The target is the divalent-cation tolerance protein CutA from Sphingomonadales.

Target sequence: MSHDGPISVYIMCSALGEAQEIARALVEERLAACCNILGQAKSIYRWEGAVETGAEFPVVAKTMGHNFDALAARVKALHGFSVPAITAWPIVETTPEYGAWIEENCRAVS

Starting antibody Fv, with VH and VL each numbered sequentially: VH: QVQLVQSGAEVKKPGASVKVSCKGSGYTFTRSIMHWVRQAPGQRLEWIGEIDPKDGDTKYNQKFKGRVTLTVDISASTAYMELSSLRSEDTAVYYCARIHGNPHRPPALNIWGQGTLVTVSS VL: DVVMTQSPLSLPVTPGEPASISCRSSQSLNRFKEKSLFNWYLQKPGQSPQLLIYGVTNRFSGVPDRFSGSGSGTDFTLKISRVEAEDVGVYYCMQLVQIPHTFGQGTKVEIK

All structures and binding outcomes here are predictions from modeled complexes, not measurements.

In the first trial, VH R105K is expected to raise affinity for the target. The arginine, in CDR-H3, forms a salt bridge with target E52. Lysine keeps that bridge and adds hydrogen bonds from its backbone to target S82, while the backbone of VH H100 gains a bond to the same serine. Since the charge is unchanged, the benefit probably comes from how the loop settles against the target. This variant becomes the working design.

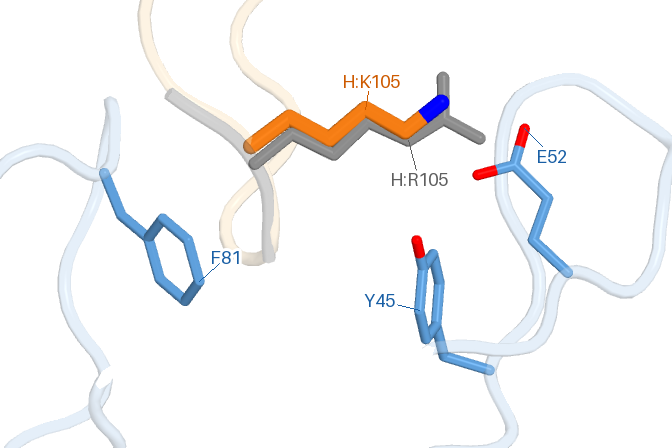
VH R105K, with the old side chain in gray, the new one in orange, and target Y45, E52 and F81 in blue. Only one of the repeated predictions is pictured each time, with dashes for its possible hydrogen bonds; a bond that most other predictions lack is treated as absent in the text.

Against the target, VL K33N is predicted to make a far worse binder. This CDR-L1 lysine lies against target L78 and H79 and donates a hydrogen bond to the backbone of target K76. The asparagine variant cannot be placed reliably on the target, but its side chain is plausibly too short to do both jobs. The lysine stays.

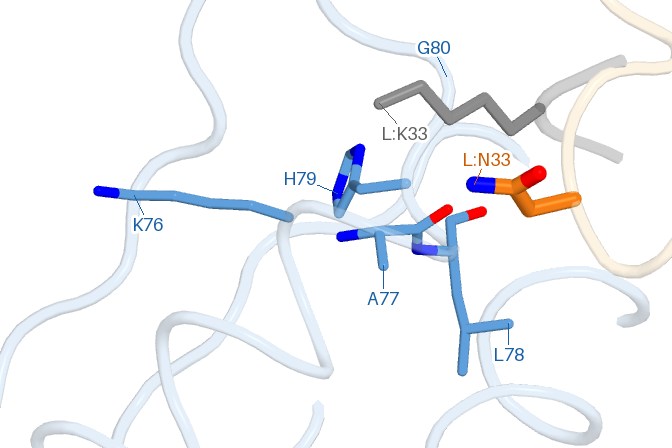
VL K33N, overlaid on the earlier design's pose, beside target K76, A77, L78, H79 and G80.

With VH Y27R, the antibody is expected to bind less readily. The CDR-H1 tyrosine only grazes target E48. Arginine might seem a natural partner for that acid, yet the variant gives no dependable model of the complex. So light a contact does not explain the loss, and the ring may instead help support the antibody's own loops. The mutation is dropped.

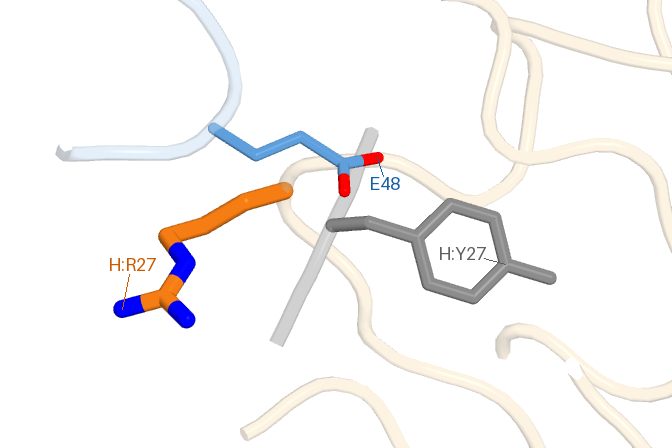
VH Y27R, overlaid on the earlier design's pose, near target E48.

Next is VL F32P: predicted binding deteriorates sharply versus the working design. The CDR-L1 phenylalanine rests on target G17 and E18, and its backbone forms a hydrogen bond with target E21. No clear binding mode emerges for the variant. Proline has neither a broad aromatic face nor a backbone amide hydrogen, so it could forfeit both interactions at once. Phenylalanine is retained.

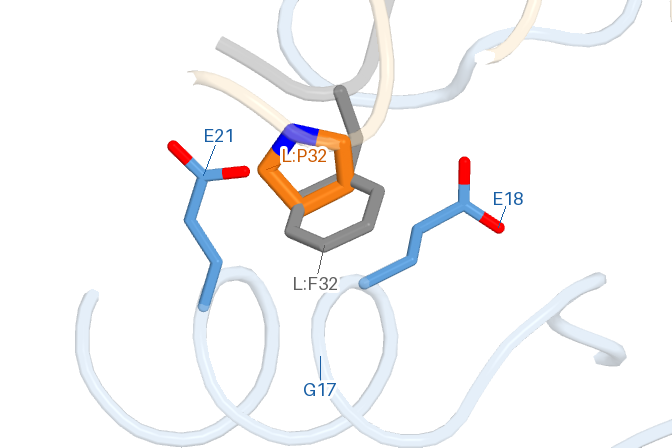
VL F32P with target G17, E18 and E21.

VH P103L is expected to lower affinity greatly. This CDR-H3 proline sits against target W47 and V83, and the leucine variant has no trustworthy placement. Both side chains are nonpolar, which suggests that hydrophobicity alone is insufficient and that the compact ring, or the bend it imposes on the loop, is what suits this surface. The proline stays.

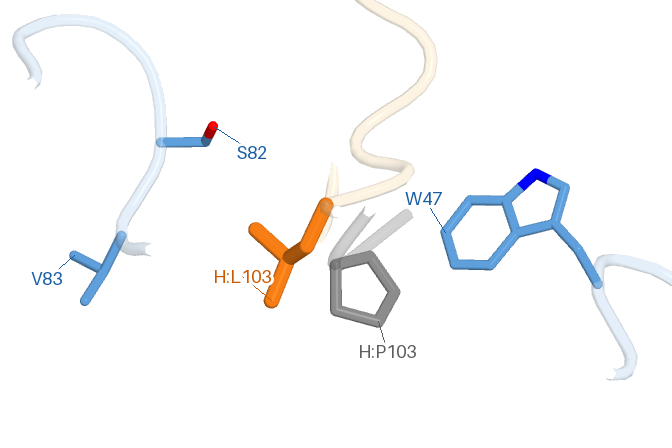
VH P103L with target W47, S82 and V83.

VH P107S, farther along CDR-H3, makes for a worse binder in the prediction. The proline brushes target G80, F81 and S82, whereas serine keeps only the faint contacts with G80 and S82. In addition, VH K105 loses its backbone hydrogen bonds to target S82. The proline therefore seems to act indirectly, holding the nearby backbone in position, and it is kept.

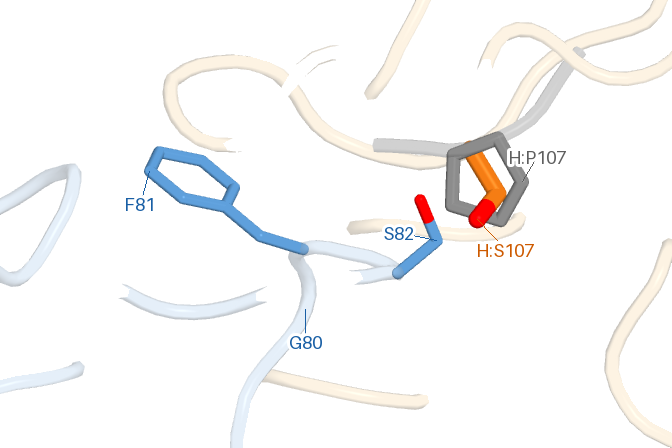
VH P107S with target G80, F81 and S82.

Carrying VL S36P, the antibody is predicted to bind far less readily. The CDR-L1 serine lies against target G80, where the lack of a side chain allows a close approach. The variant's position on the target is uncertain. One possibility is that proline's restricted backbone distorts the loop that also presents VL F32 and K33. Serine remains.

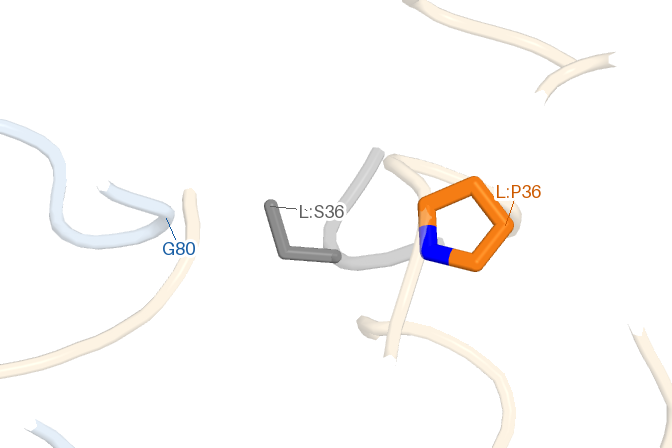
VL S36P, overlaid on the earlier design's pose, beside target G80.

For VL R31E, computed binding falls steeply relative to the working design. This CDR-L1 arginine is close to the like charge of target R74, so a reversal could look attractive. In the starting complex, however, it forms a salt bridge with target E21, and a glutamate may be repelled by that acid. The variant yields no reliable structure to confirm this. Arginine is retained.

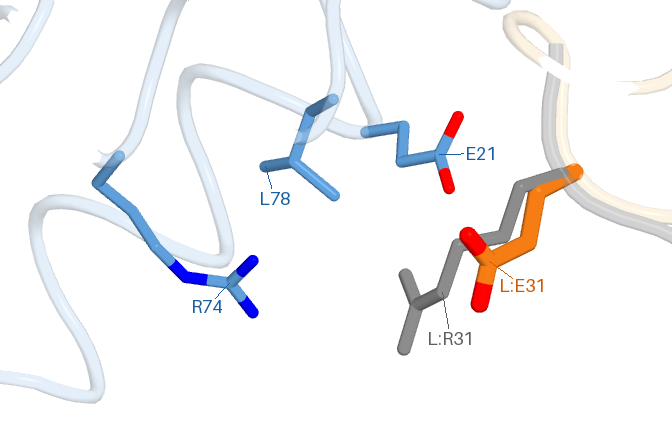
VL R31E with target E21, R74 and L78.

VH N102H is expected to increase affinity for the target. The CDR-H3 asparagine contacts target W47 and forms a hydrogen bond with target E52. Histidine preserves both, reaches target Y45 as well, and makes backbone-to-backbone hydrogen bonds with target S82 and V83. Its ring appears well suited to a site that is both aromatic and polar. Elsewhere, VL R31 gains contact with target E21, and VH K105 loses its salt bridge with target E52. The mutation joins the working design.

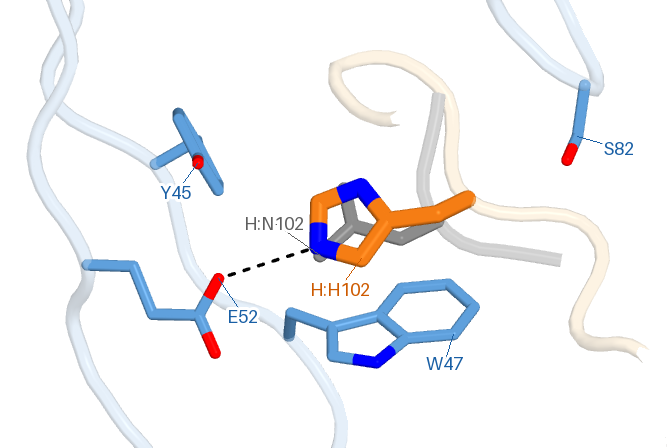
VH N102H with target Y45, W47, E52 and S82.

Against the target, VH H100P is predicted to make a better binder. The CDR-H3 histidine contributes a backbone hydrogen bond to target S82. Proline keeps this bond and adds contact with target W47, although VH H102 gives up its hydrogen bond to target E52. A stiffer loop and some nonpolar packing may outweigh that loss. The proline is carried forward.

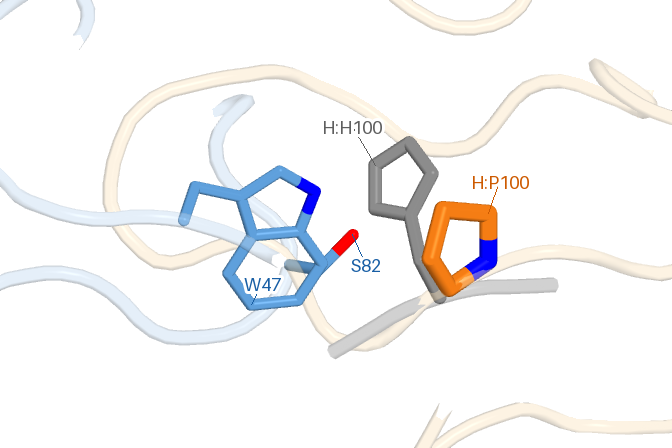
VH H100P with target W47 and S82.

With VH H104E, the antibody is expected to bind much less readily. The CDR-H3 histidine fits against target Y45 and E56 and forms a hydrogen bond with the latter. No convincing complex is obtained with glutamate, which would probably replace that bond with repulsion between two carboxylates. The histidine stays.

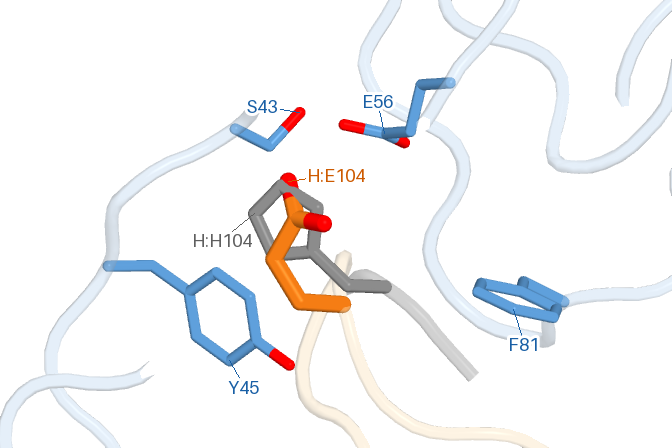
VH H104E with target S43, Y45, E56 and F81.

The next trial is the reversion VH K105R: predicted binding holds about steady versus the working design. Lysine at this stage makes only a backbone-to-backbone hydrogen bond with target S82. Arginine keeps it and restores the salt bridge with target E52, to no clear advantage. Lysine's earlier benefit may have come from establishing the backbone bond, which the altered loop now makes with either residue. The working design keeps lysine.

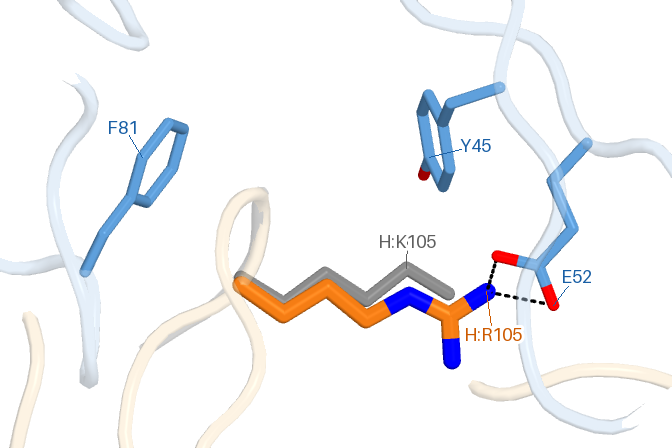
VH K105R with target Y45, E52 and F81.

VL K33M is expected to reduce affinity by a large margin. Methionine reproduces the lysine's packing against target L78 and H79, but loses the hydrogen bond to the backbone of target K76. Taken with the asparagine trial, this suggests that the position needs both reach and a charged, hydrogen-donating tip, a good match for a carbonyl near the end of a helix. Lysine is again retained.

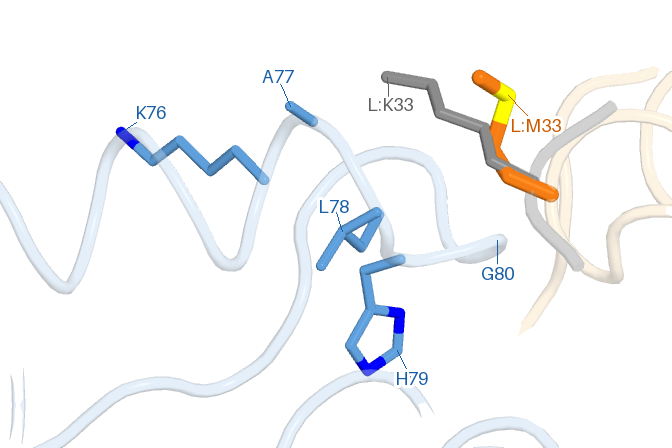
VL K33M with target K76, A77, L78, H79 and G80.

VH H104R makes for a weaker predicted binder. Like histidine, arginine lies against target Y45 and E56, and it turns the hydrogen bond with E56 into a salt bridge. Meanwhile, VH H102 loses its backbone bond to target S82. The longer side chain may shift the loop at a cost greater than the ion pair repays. The setback is milder than with glutamate, as the charges would suggest, but histidine remains.

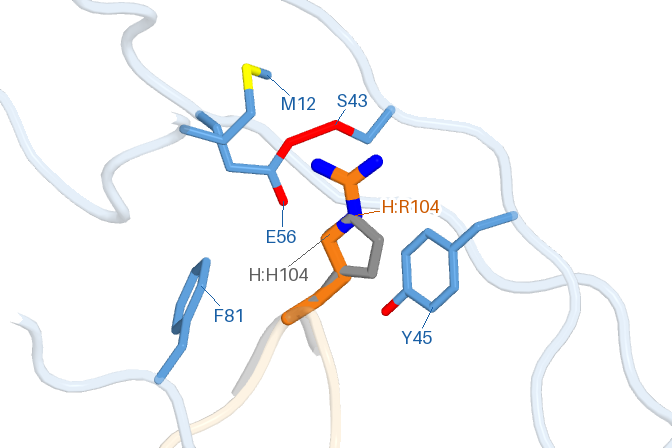
VH H104R with target M12, S43, Y45, E56 and F81.

Given VH G101L, the antibody is predicted to bind more readily. Glycine and leucine at this CDR-H3 position both make only glancing contact with target W47, S82 and V83, so the contacts do not account for the gain. Replacing a flexible glycine may limit the shapes that the free loop can adopt. Leucine enters the working design.

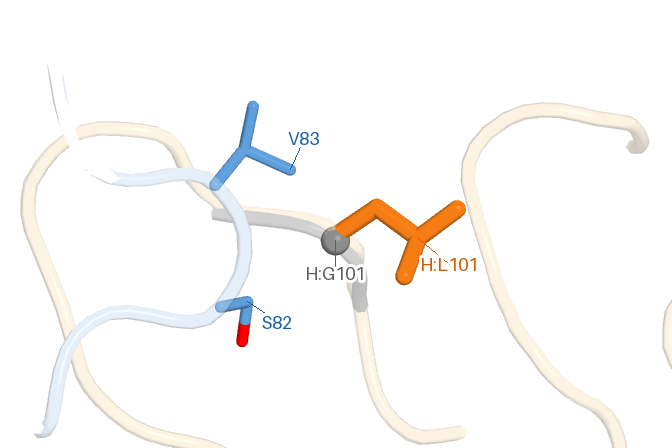
VH G101L with target S82 and V83.

With VH H102S, modeled binding declines from that of the working design. Serine keeps the contact with target W47 and the backbone bonds to target S82 and V83, but no longer reaches target Y45. VH P103 also loses its packing against target W47, as does VH H104 against target E56. Because histidine outperforms both serine and asparagine, its ring probably helps seat this segment of the loop. It is kept.

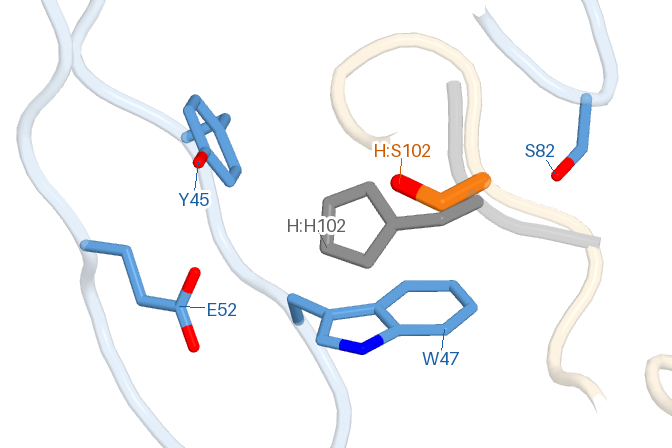
VH H102S with target Y45, W47, E52 and S82.

VL S36D is expected to lower affinity for the target. Aspartate meets target G80 more closely than serine now does, but brings a negative charge near target E18. Contacts shift along CDR-L1: VL F32 gains packing against target G17 and VL K33 bonds to the backbone of target A77, while VL R31 loses contact with target L78 and VL F32 loses its backbone bond to target E21. Repulsion plausibly drives this unfavorable exchange, and serine stays.

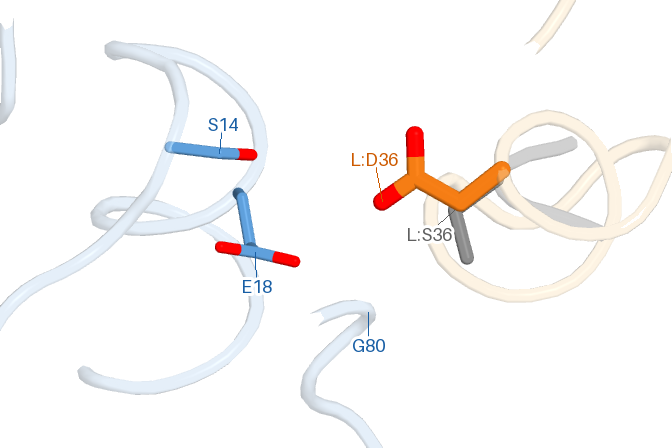
VL S36D with target S14, E18 and G80.

The best design overall carries VH H100P+G101L+N102H+R105K, all in CDR-H3. It is predicted to bind far better than the starting antibody, and its interface is modeled with confidence.

Final sequence: VH: QVQLVQSGAEVKKPGASVKVSCKGSGYTFTRSIMHWVRQAPGQRLEWIGEIDPKDGDTKYNQKFKGRVTLTVDISASTAYMELSSLRSEDTAVYYCARIPLHPHKPPALNIWGQGTLVTVSS VL: DVVMTQSPLSLPVTPGEPASISCRSSQSLNRFKEKSLFNWYLQKPGQSPQLLIYGVTNRFSGVPDRFSGSGSGTDFTLKISRVEAEDVGVYYCMQLVQIPHTFGQGTKVEIK

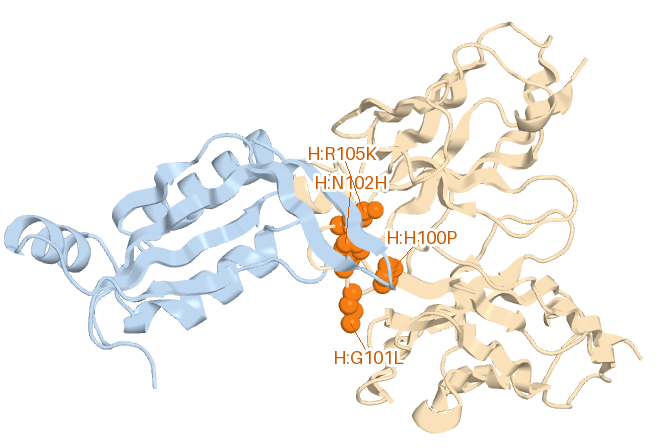
The whole final complex, with the target in pale blue, the binder in pale orange, and side chains that differ from the start as orange spheres.

The predictions favor a CDR-H3 that covers target Y45, W47 and F81 while pairing its backbone with target S82 and V83. Histidine is the best residue tried at both VH 102, beside the aromatic rings, and VH 104, where it bonds to target E56. Prolines at VH 100, 103 and 107 and leucine at VH 101 are preferred, probably in part for the shape they give the loop. Once that loop is in place, VH 105 accepts lysine or arginine. VH P106 against target F81 and the salt bridge from VH R98 to target E48 are part of the interface but remain untested, while VH 27, also beside E48, does better with tyrosine than arginine.

In CDR-L1, the predictions favor arginine at VL 31 near target E21, an aromatic ring at VL 32 against target A15 and E18, lysine at VL 33 to reach the backbone of target K76, and a small, neutral serine at VL 36. They disfavor acidic side chains near target E18, E21 or E56, proline at VL 32 or 36, and a neutral replacement for VL K33. They also give little reason to pursue an extra salt bridge at the expense of the backbone hydrogen bonds to target S82.